Researcher: A cysteine sits in a loop beside a cluster of helices on this target, the NIF system FeS cluster assembly NifU N-terminal domain-containing protein from Mycoplasma amphoriforme.

The target sequence, possibly one domain of the protein, is MDNFDFYLKIKDHQIIDIKYCGEGCVISISANEILCENILEKSQTKAIKIFENFLQLVTTGKPILKSALPEIFFVFDKLYLQPGRINCASLATNSLLKFLESHS

The starting minibinder, 76 residues long, is SSAKARAIEKELKKAFRELRDLKHEIARNGGGNEEDKKLLEMLKEMFYLLPRLIMRLFEEEFEEELKNKEEEEEEE

In silico complex, binder last:
Amino acid sequence: MDNFDFYLKIKDHQIIDIKYCGEGCVISISANEILCENILEKSQTKAIKIFENFLQLVTTGKPILKSALPEIFFVFDKLYLQPGRINCASLATNSLLKFLESHS
Amino acid sequence: SSAKARAIEKELKKAFRELRDLKHEIARNGGGNEEDKKLLEMLKEMFYLLPRLIMRLFEEEFEEELKNKEEEEEEE
């Protein structure tokens, strides 16, 4: 059972710090670590595009716009073939996307 | 089967966190000289290698399960 709490610092519409605590499967940890490293120092707008493209990738195997998603996220491009594991990779992204969209 | 896989998963999660922490410590302490920049790039490469290995292991585990099921059905 995956359970994570994310902590963001935002200044001038930029994500200046992000960290999390909690536990989960190795897929969710991998997704969380890659996510944190790739949205740090990005604008909220750019982070939202990354979230949207990552969610599309893990559910369908392709992003909405390939150039909007950093290359490392594509390690999850076959996850959609294993529906029971999609939630592991997408849980944090869904929560963060919801949060950023409500505070933009 | 699953006990060995869980032990490997635990160690991969630990390695992930340790590499992240070391990468951040070096970036905080001295990312301004060439030696530190080279070390940081190497750590970043190692950090991003782990997700590739993890996803490959899960793909191999799934394929192995399908093969074992097919063999059980043919033994009848």

Modeller: All structures and outcomes here are computed predictions, not measurements. Mutations are always in the binder, and each variant is compared with the reference, the best design so far. The starting design has no reliably predicted binding position.

Researcher: What does F16Y+F47G+F58Y do?

Modeller: It is expected to hurt. Position 16 in the first helix and position 58 in the second gain hydroxyls, while 47, also in the second, loses its side chain. Glycine can weaken a helix, but neither design docks convincingly, so contacts offer no explanation.

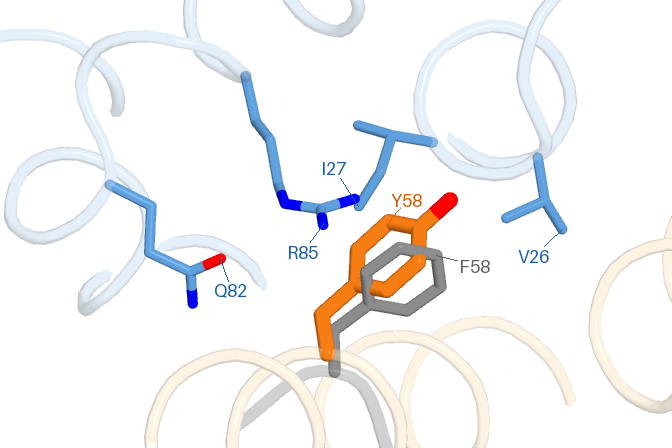
F58Y near target V26, I27, Q82 and R85, with the old side chain gray, the new one orange and target residues blue. Each close-up shows one of several predicted models, with close polar atoms joined by dashes; the description keeps to bonds found in a majority of the models.

Researcher: How about K13A+E75N?

Modeller: The modelled interface improves, and this becomes the reference. A credible pose appears, with A13 grazing target G24, V26 and I29, and N75, near the binder's end, making no lasting contact. Alanine may fit where a long, charged lysine cannot, though the two mutations are not separated.

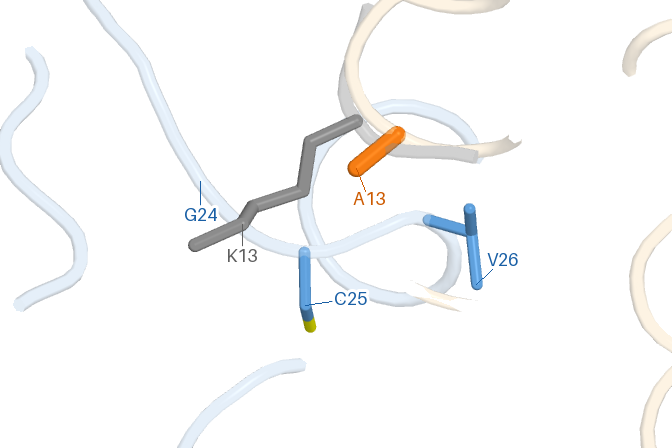
K13A near target G24, C25 and V26, with the old binder laid onto the new pose.

Researcher: And L12R+F16E, both in the first helix?

Modeller: That is expected to hurt badly, and the pose becomes uncertain. In the reference, L12 brushes target V26, and F16 rests against V26 and I29. Charges beside these nonpolar side chains would probably give up water without finding a partner.

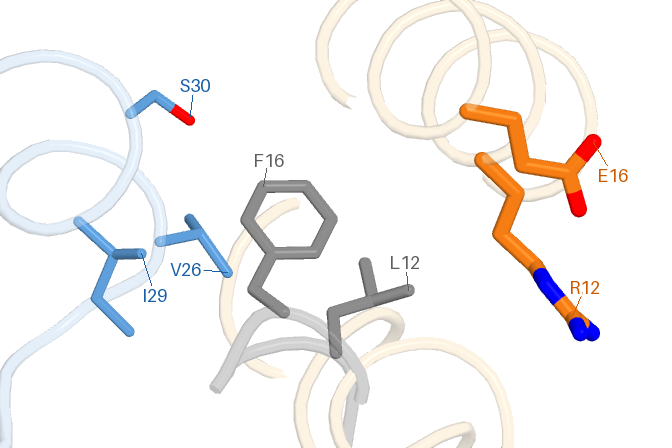
F16E and L12R near target V26, I29 and S30, with the variant laid onto the earlier design's pose.

Researcher: What about F16W alone?

Modeller: The modelled interface is about as good as before. Tryptophan keeps the contacts with target V26 and I29 and adds a hydrogen bond to S30. There seems to be room for a larger ring but no clear reward, so F16 stays.

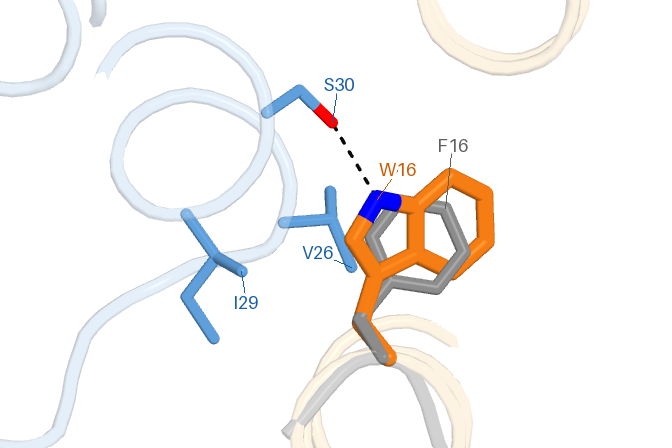
F16W beside target V26, I29 and S30.

Researcher: What happens with E9R+R20E?

Modeller: The modelled interface deteriorates sharply, leaving no dependable pose. Binder E9 has a salt bridge with target R85, while binder R20 lies against target Y20, I29 and E33 and hydrogen-bonds to the G22 backbone. The reversals would put positive near positive and negative near negative, and either could be responsible.

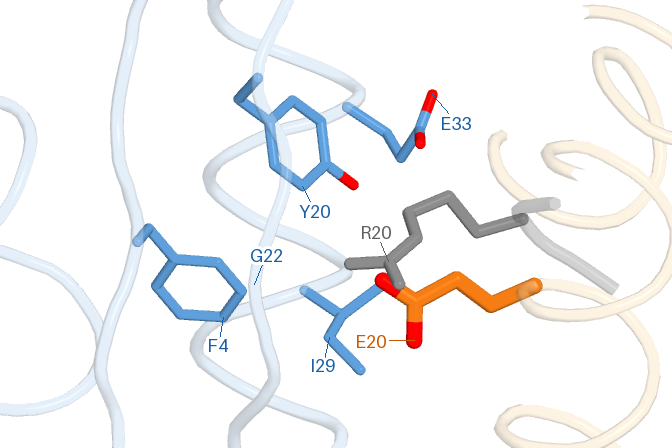
R20E with target F4, Y20, G22, I29 and E33.

Researcher: What about E59N, in the second helix?

Modeller: It is expected to help and is carried forward. The glutamate only skims target Q82, whereas the asparagine sits against K78. Binder P51, R52 and M55 gain contacts with target I34, I72 and V75 respectively, although R20 leaves target I29 and P51 leaves target F76. The benefit may come from this resettling more than from the asparagine itself.

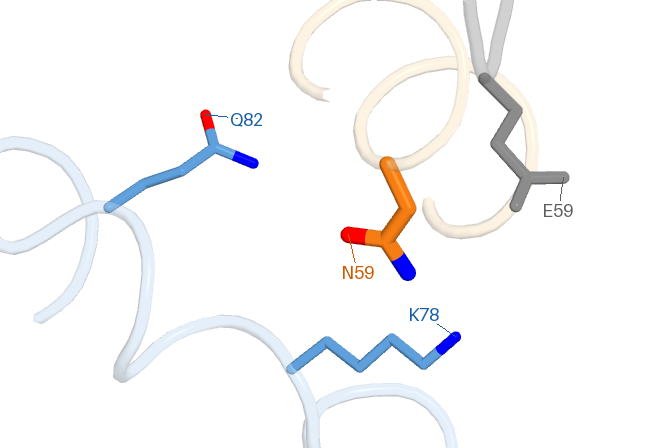
E59N near target K78 and Q82, with the old binder laid onto the new pose.

Researcher: How does E9D+L12K+R52I fare?

Modeller: It is expected to hurt greatly, and the binder no longer docks reliably. Aspartate shortens the side chain reaching target R85, lysine brings charge near target V26, and isoleucine replaces an arginine lying along target I72 and V75. Isoleucine is nonpolar like those two but may lack the reach. No single mutation can be blamed.

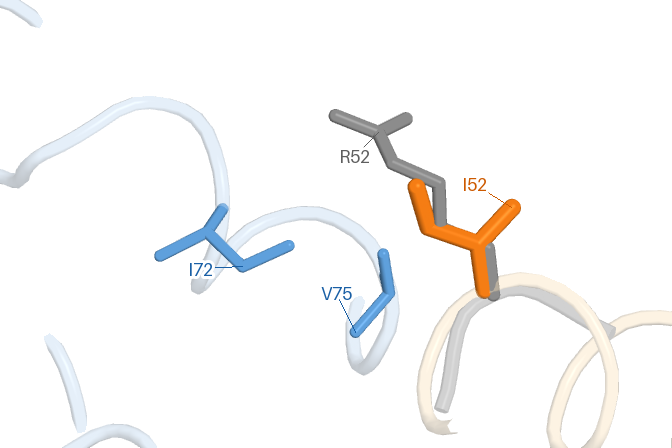
R52I beside target I72 and V75.

Researcher: And P51A+F58I+E76Q?

Modeller: The modelled interface improves, giving a new reference. A51 meets target S30 and I34 more lightly than proline does. I58 keeps target I27 and R85 but loses V26, and Q76 has no stable contact. The first helix's contacts shift too, with A13 moving from target C25 to V26. Removing a proline from the second helix plausibly steadies it, but the credit is shared.

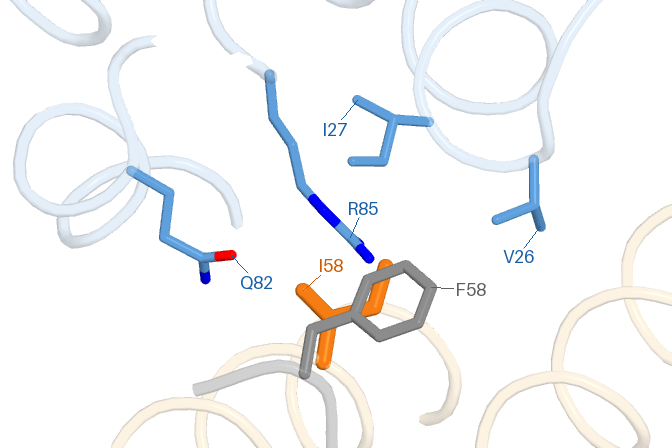
F58I among target V26, I27, Q82 and R85.

Researcher: What does F16L+F62A do?

Modeller: It is expected to help, and both mutations stay. L16 retains target I29 and S30 but drops E33, while A62 retains target Q82 but drops L81. Binder R17 gains a hydrogen bond to the target G24 backbone, and binder H24 gains one to target E33, though R20 and Y48 lose some contacts. Smaller side chains may let these polar groups settle into place.

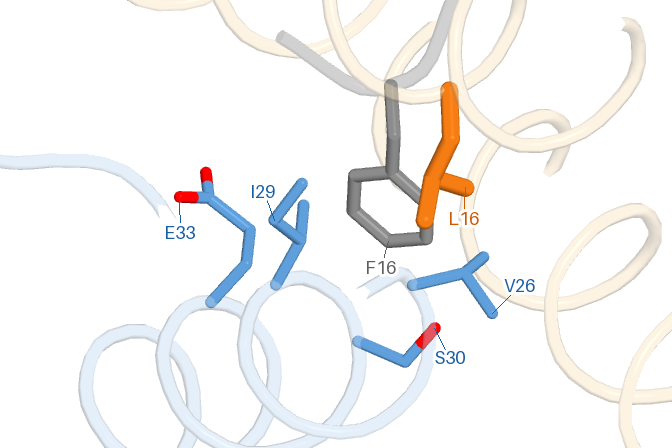
F16L beside target V26, I29, S30 and E33.

Researcher: What about L16K+F47M+R52H?

Modeller: The modelled interface deteriorates severely, and the pose cannot be trusted. Lysine puts a charge where leucine meets target I29 and S30. Methionine replaces the ring against target S30 and E33, and histidine shortens the reach toward target I72 and V75. The lysine is a plausible culprit, echoing the variant containing F16E, but neither charge is tested alone.

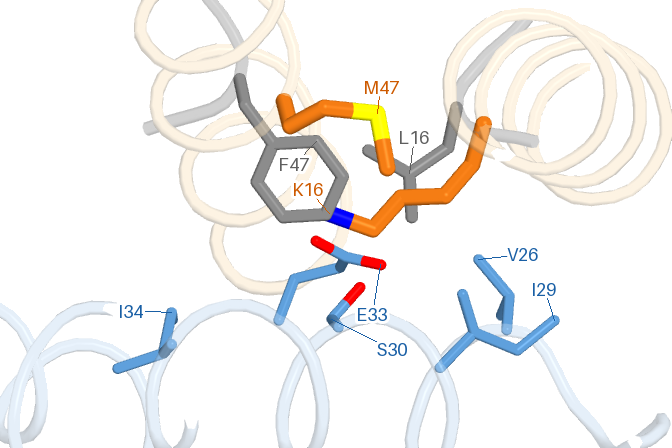
L16K and F47M near target V26, I29, S30, E33 and I34.

Researcher: How about Y48F+M55Q+E63Q?

Modeller: It is expected to hurt considerably. F48 keeps target I72 but loses I34 and, lacking the hydroxyl, the hydrogen bond to N38. M55 nestles among target I27, V75 and F76, whereas glutamine holds only V75. Q63 gives up the salt bridge with target K78. Any of these losses could matter, and a polar amide seems poorly suited to the greasy patch around position 55.

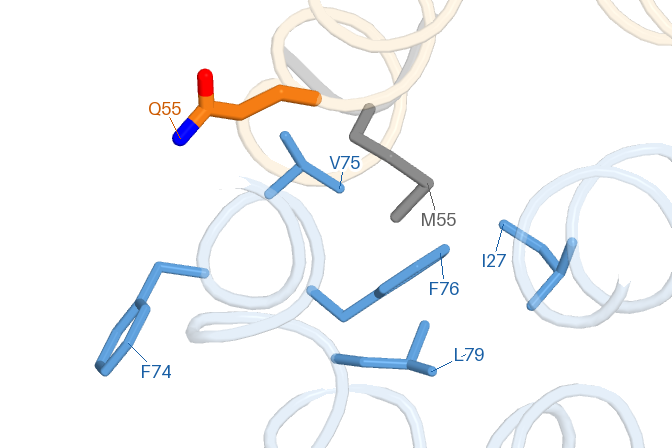
M55Q with target I27, F74, V75, F76 and L79.

Researcher: What if position 59 reverts, with N59E?

Modeller: The modelled interface holds roughly level, so N59 remains. Glutamate leans on target K78, which asparagine now only brushes, but binder E63 loses its salt bridge to that lysine. The two acids may compete for one partner. Asparagine's earlier advantage seems to depend on the surrounding design.

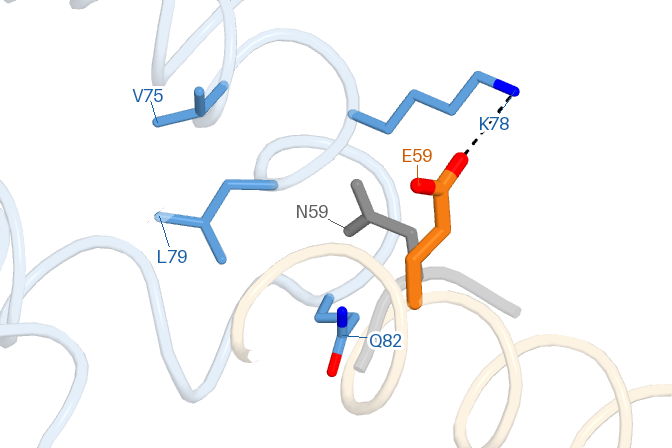
N59E near target V75, K78, L79 and Q82.

Researcher: And K23N, in the first helix?

Modeller: That is expected to hurt. K23 forms salt bridges with target E33 and E37, while the short, neutral asparagine scarcely reaches E33. Binder K44 picks up a bridge to E37, apparently without making up the loss. This lone mutation suggests that the acidic pair favors a long, positive side chain here.

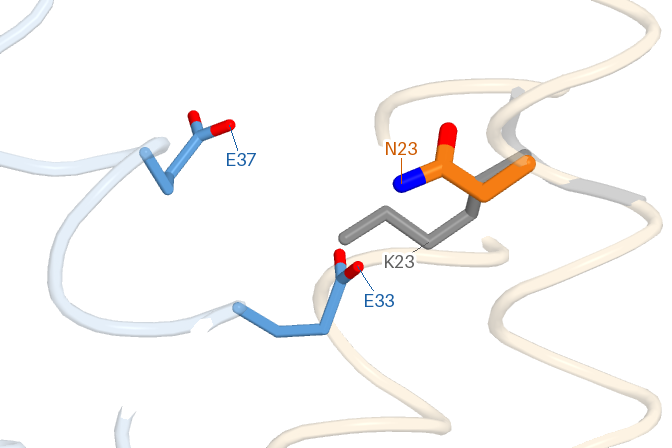
K23N beside target E33 and E37.

Researcher: What comes of F47K+A51S?

Modeller: The modelled interface neither improves nor deteriorates appreciably, and the reference stands. K47 trades the ring's contact with target S30 for salt bridges to E33 and E37, and S51 hydrogen-bonds to S30. However, binder K23 loses its bridge to E33, and R17 its bond to the target G24 backbone. The new interactions seem to replace old ones rather than add to them.

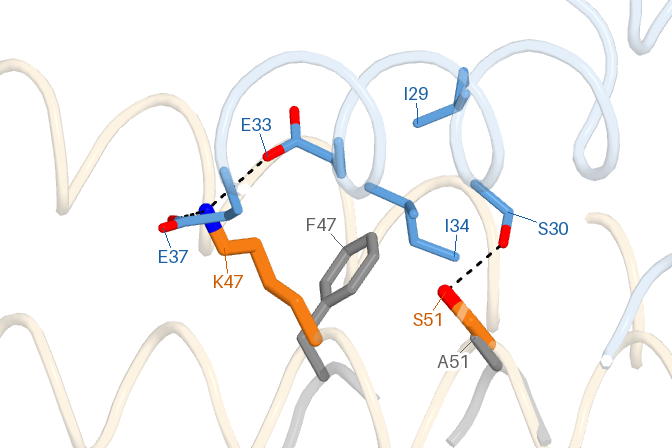
F47K and A51S with target I29, S30, E33, I34 and E37.

Researcher: What about R20L+Y48H+L66I?

Modeller: The modelled interface improves, and all three are carried forward. Binder L20 rests against target E33, giving up arginine's contact with target Y20 and salt bridge to E23. H48 keeps target I72, loses I34, and hydrogen-bonds to E37 instead of N38. I66 reaches target L81, where leucine has no persistent contact. Binder L16 also gains target V26, and F47 gains target I34, so better nonpolar packing may contribute.

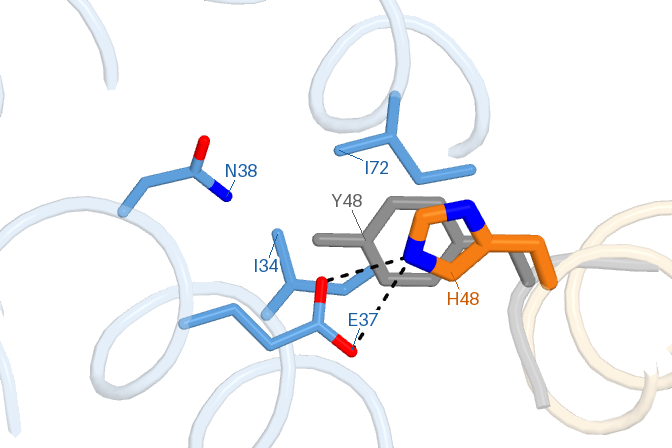
Y48H among target I34, E37, N38 and I72.

Researcher: And K14A+N29G+H48Y?

Modeller: It is expected to make little difference and is not kept. Binder positions 14 and 29 have no regular target contact before or after. Tyrosine returns the hydrogen bond from target E37 to N38 and still meets I72. Either polar ring seems acceptable, which suggests histidine alone does not explain the preceding gain.

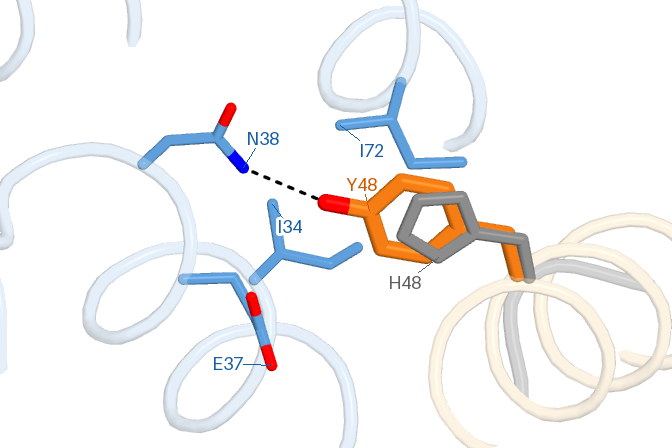
H48Y among target I34, E37, N38 and I72.

Researcher: What does L20E+K23H+F47T do?

Modeller: The modelled interface deteriorates markedly. Binder E20 puts a negative charge close to target E33, and H23 loses the salt bridge to that same residue. T47 only grazes target E33 and E37, where phenylalanine covers S30, E33 and I34. Repulsion, lost pairing and lost packing probably combine.

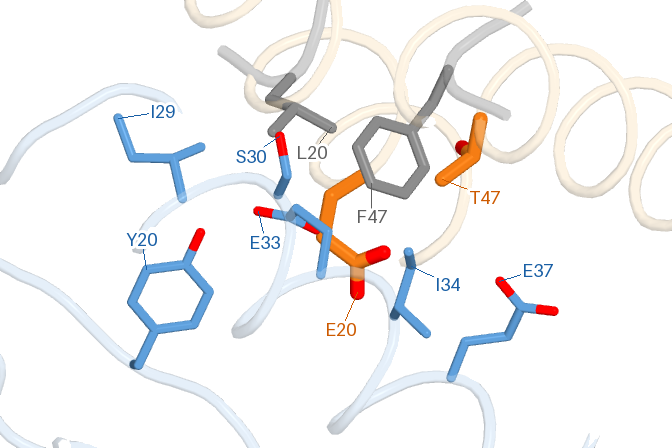
F47T and L20E near target Y20, I29, S30, E33, I34 and E37.

Researcher: Which design is best overall?

Modeller: The one completed by R20L+Y48H+L66I. Its modelled interface is far better than the starting design's and is predicted with confidence.

Its sequence is SSAKARAIEKELAKALRELLDLKHEIARNGGGNEEDKKLLEMLKEMFHLLARLIMRLINEEAEEEIKNKEEEEENQ

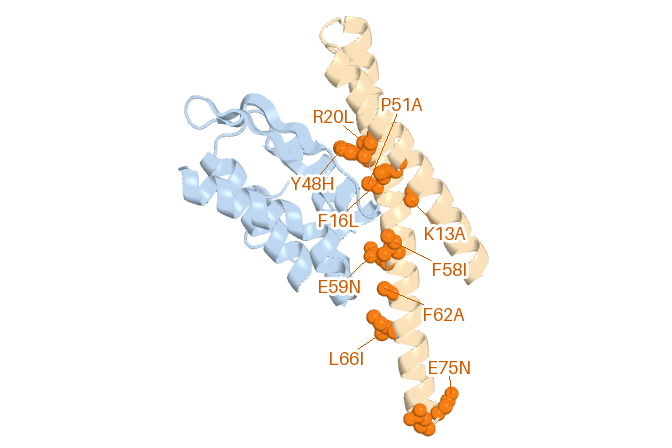
The whole final complex, with the target pale blue, the binder pale orange and side chains that differ from the start as orange spheres.

Researcher: So what does this target want from a binder?

Modeller: The predictions favor two helices with nonpolar contacts flanked by polar ones. Binder A13, L16 and I54 cover target V26, while M55 and I58 cover target I27, with the methionine also reaching V75 and F76. Position 16 accepts leucine or an aromatic ring. The long R52 lies along target I72 and V75, and A62 and I66 meet target Q82 and L81 respectively.

Around target E33 and E37, the predictions favor lysine at 23, a hydrogen-bonding ring at 48, and phenylalanine at 47, or lysine there when paired with S51. Binder H24 hydrogen-bonds to target E33, R17 bonds to the target G24 backbone, and E63 pairs with target K78.

The clearest thing to avoid is losing the lysine at 23. Evidence from combined mutations also argues against charges at 12 or 16, an acid at 20, a small residue at 47, a shorter one at 52 and a polar one at 55.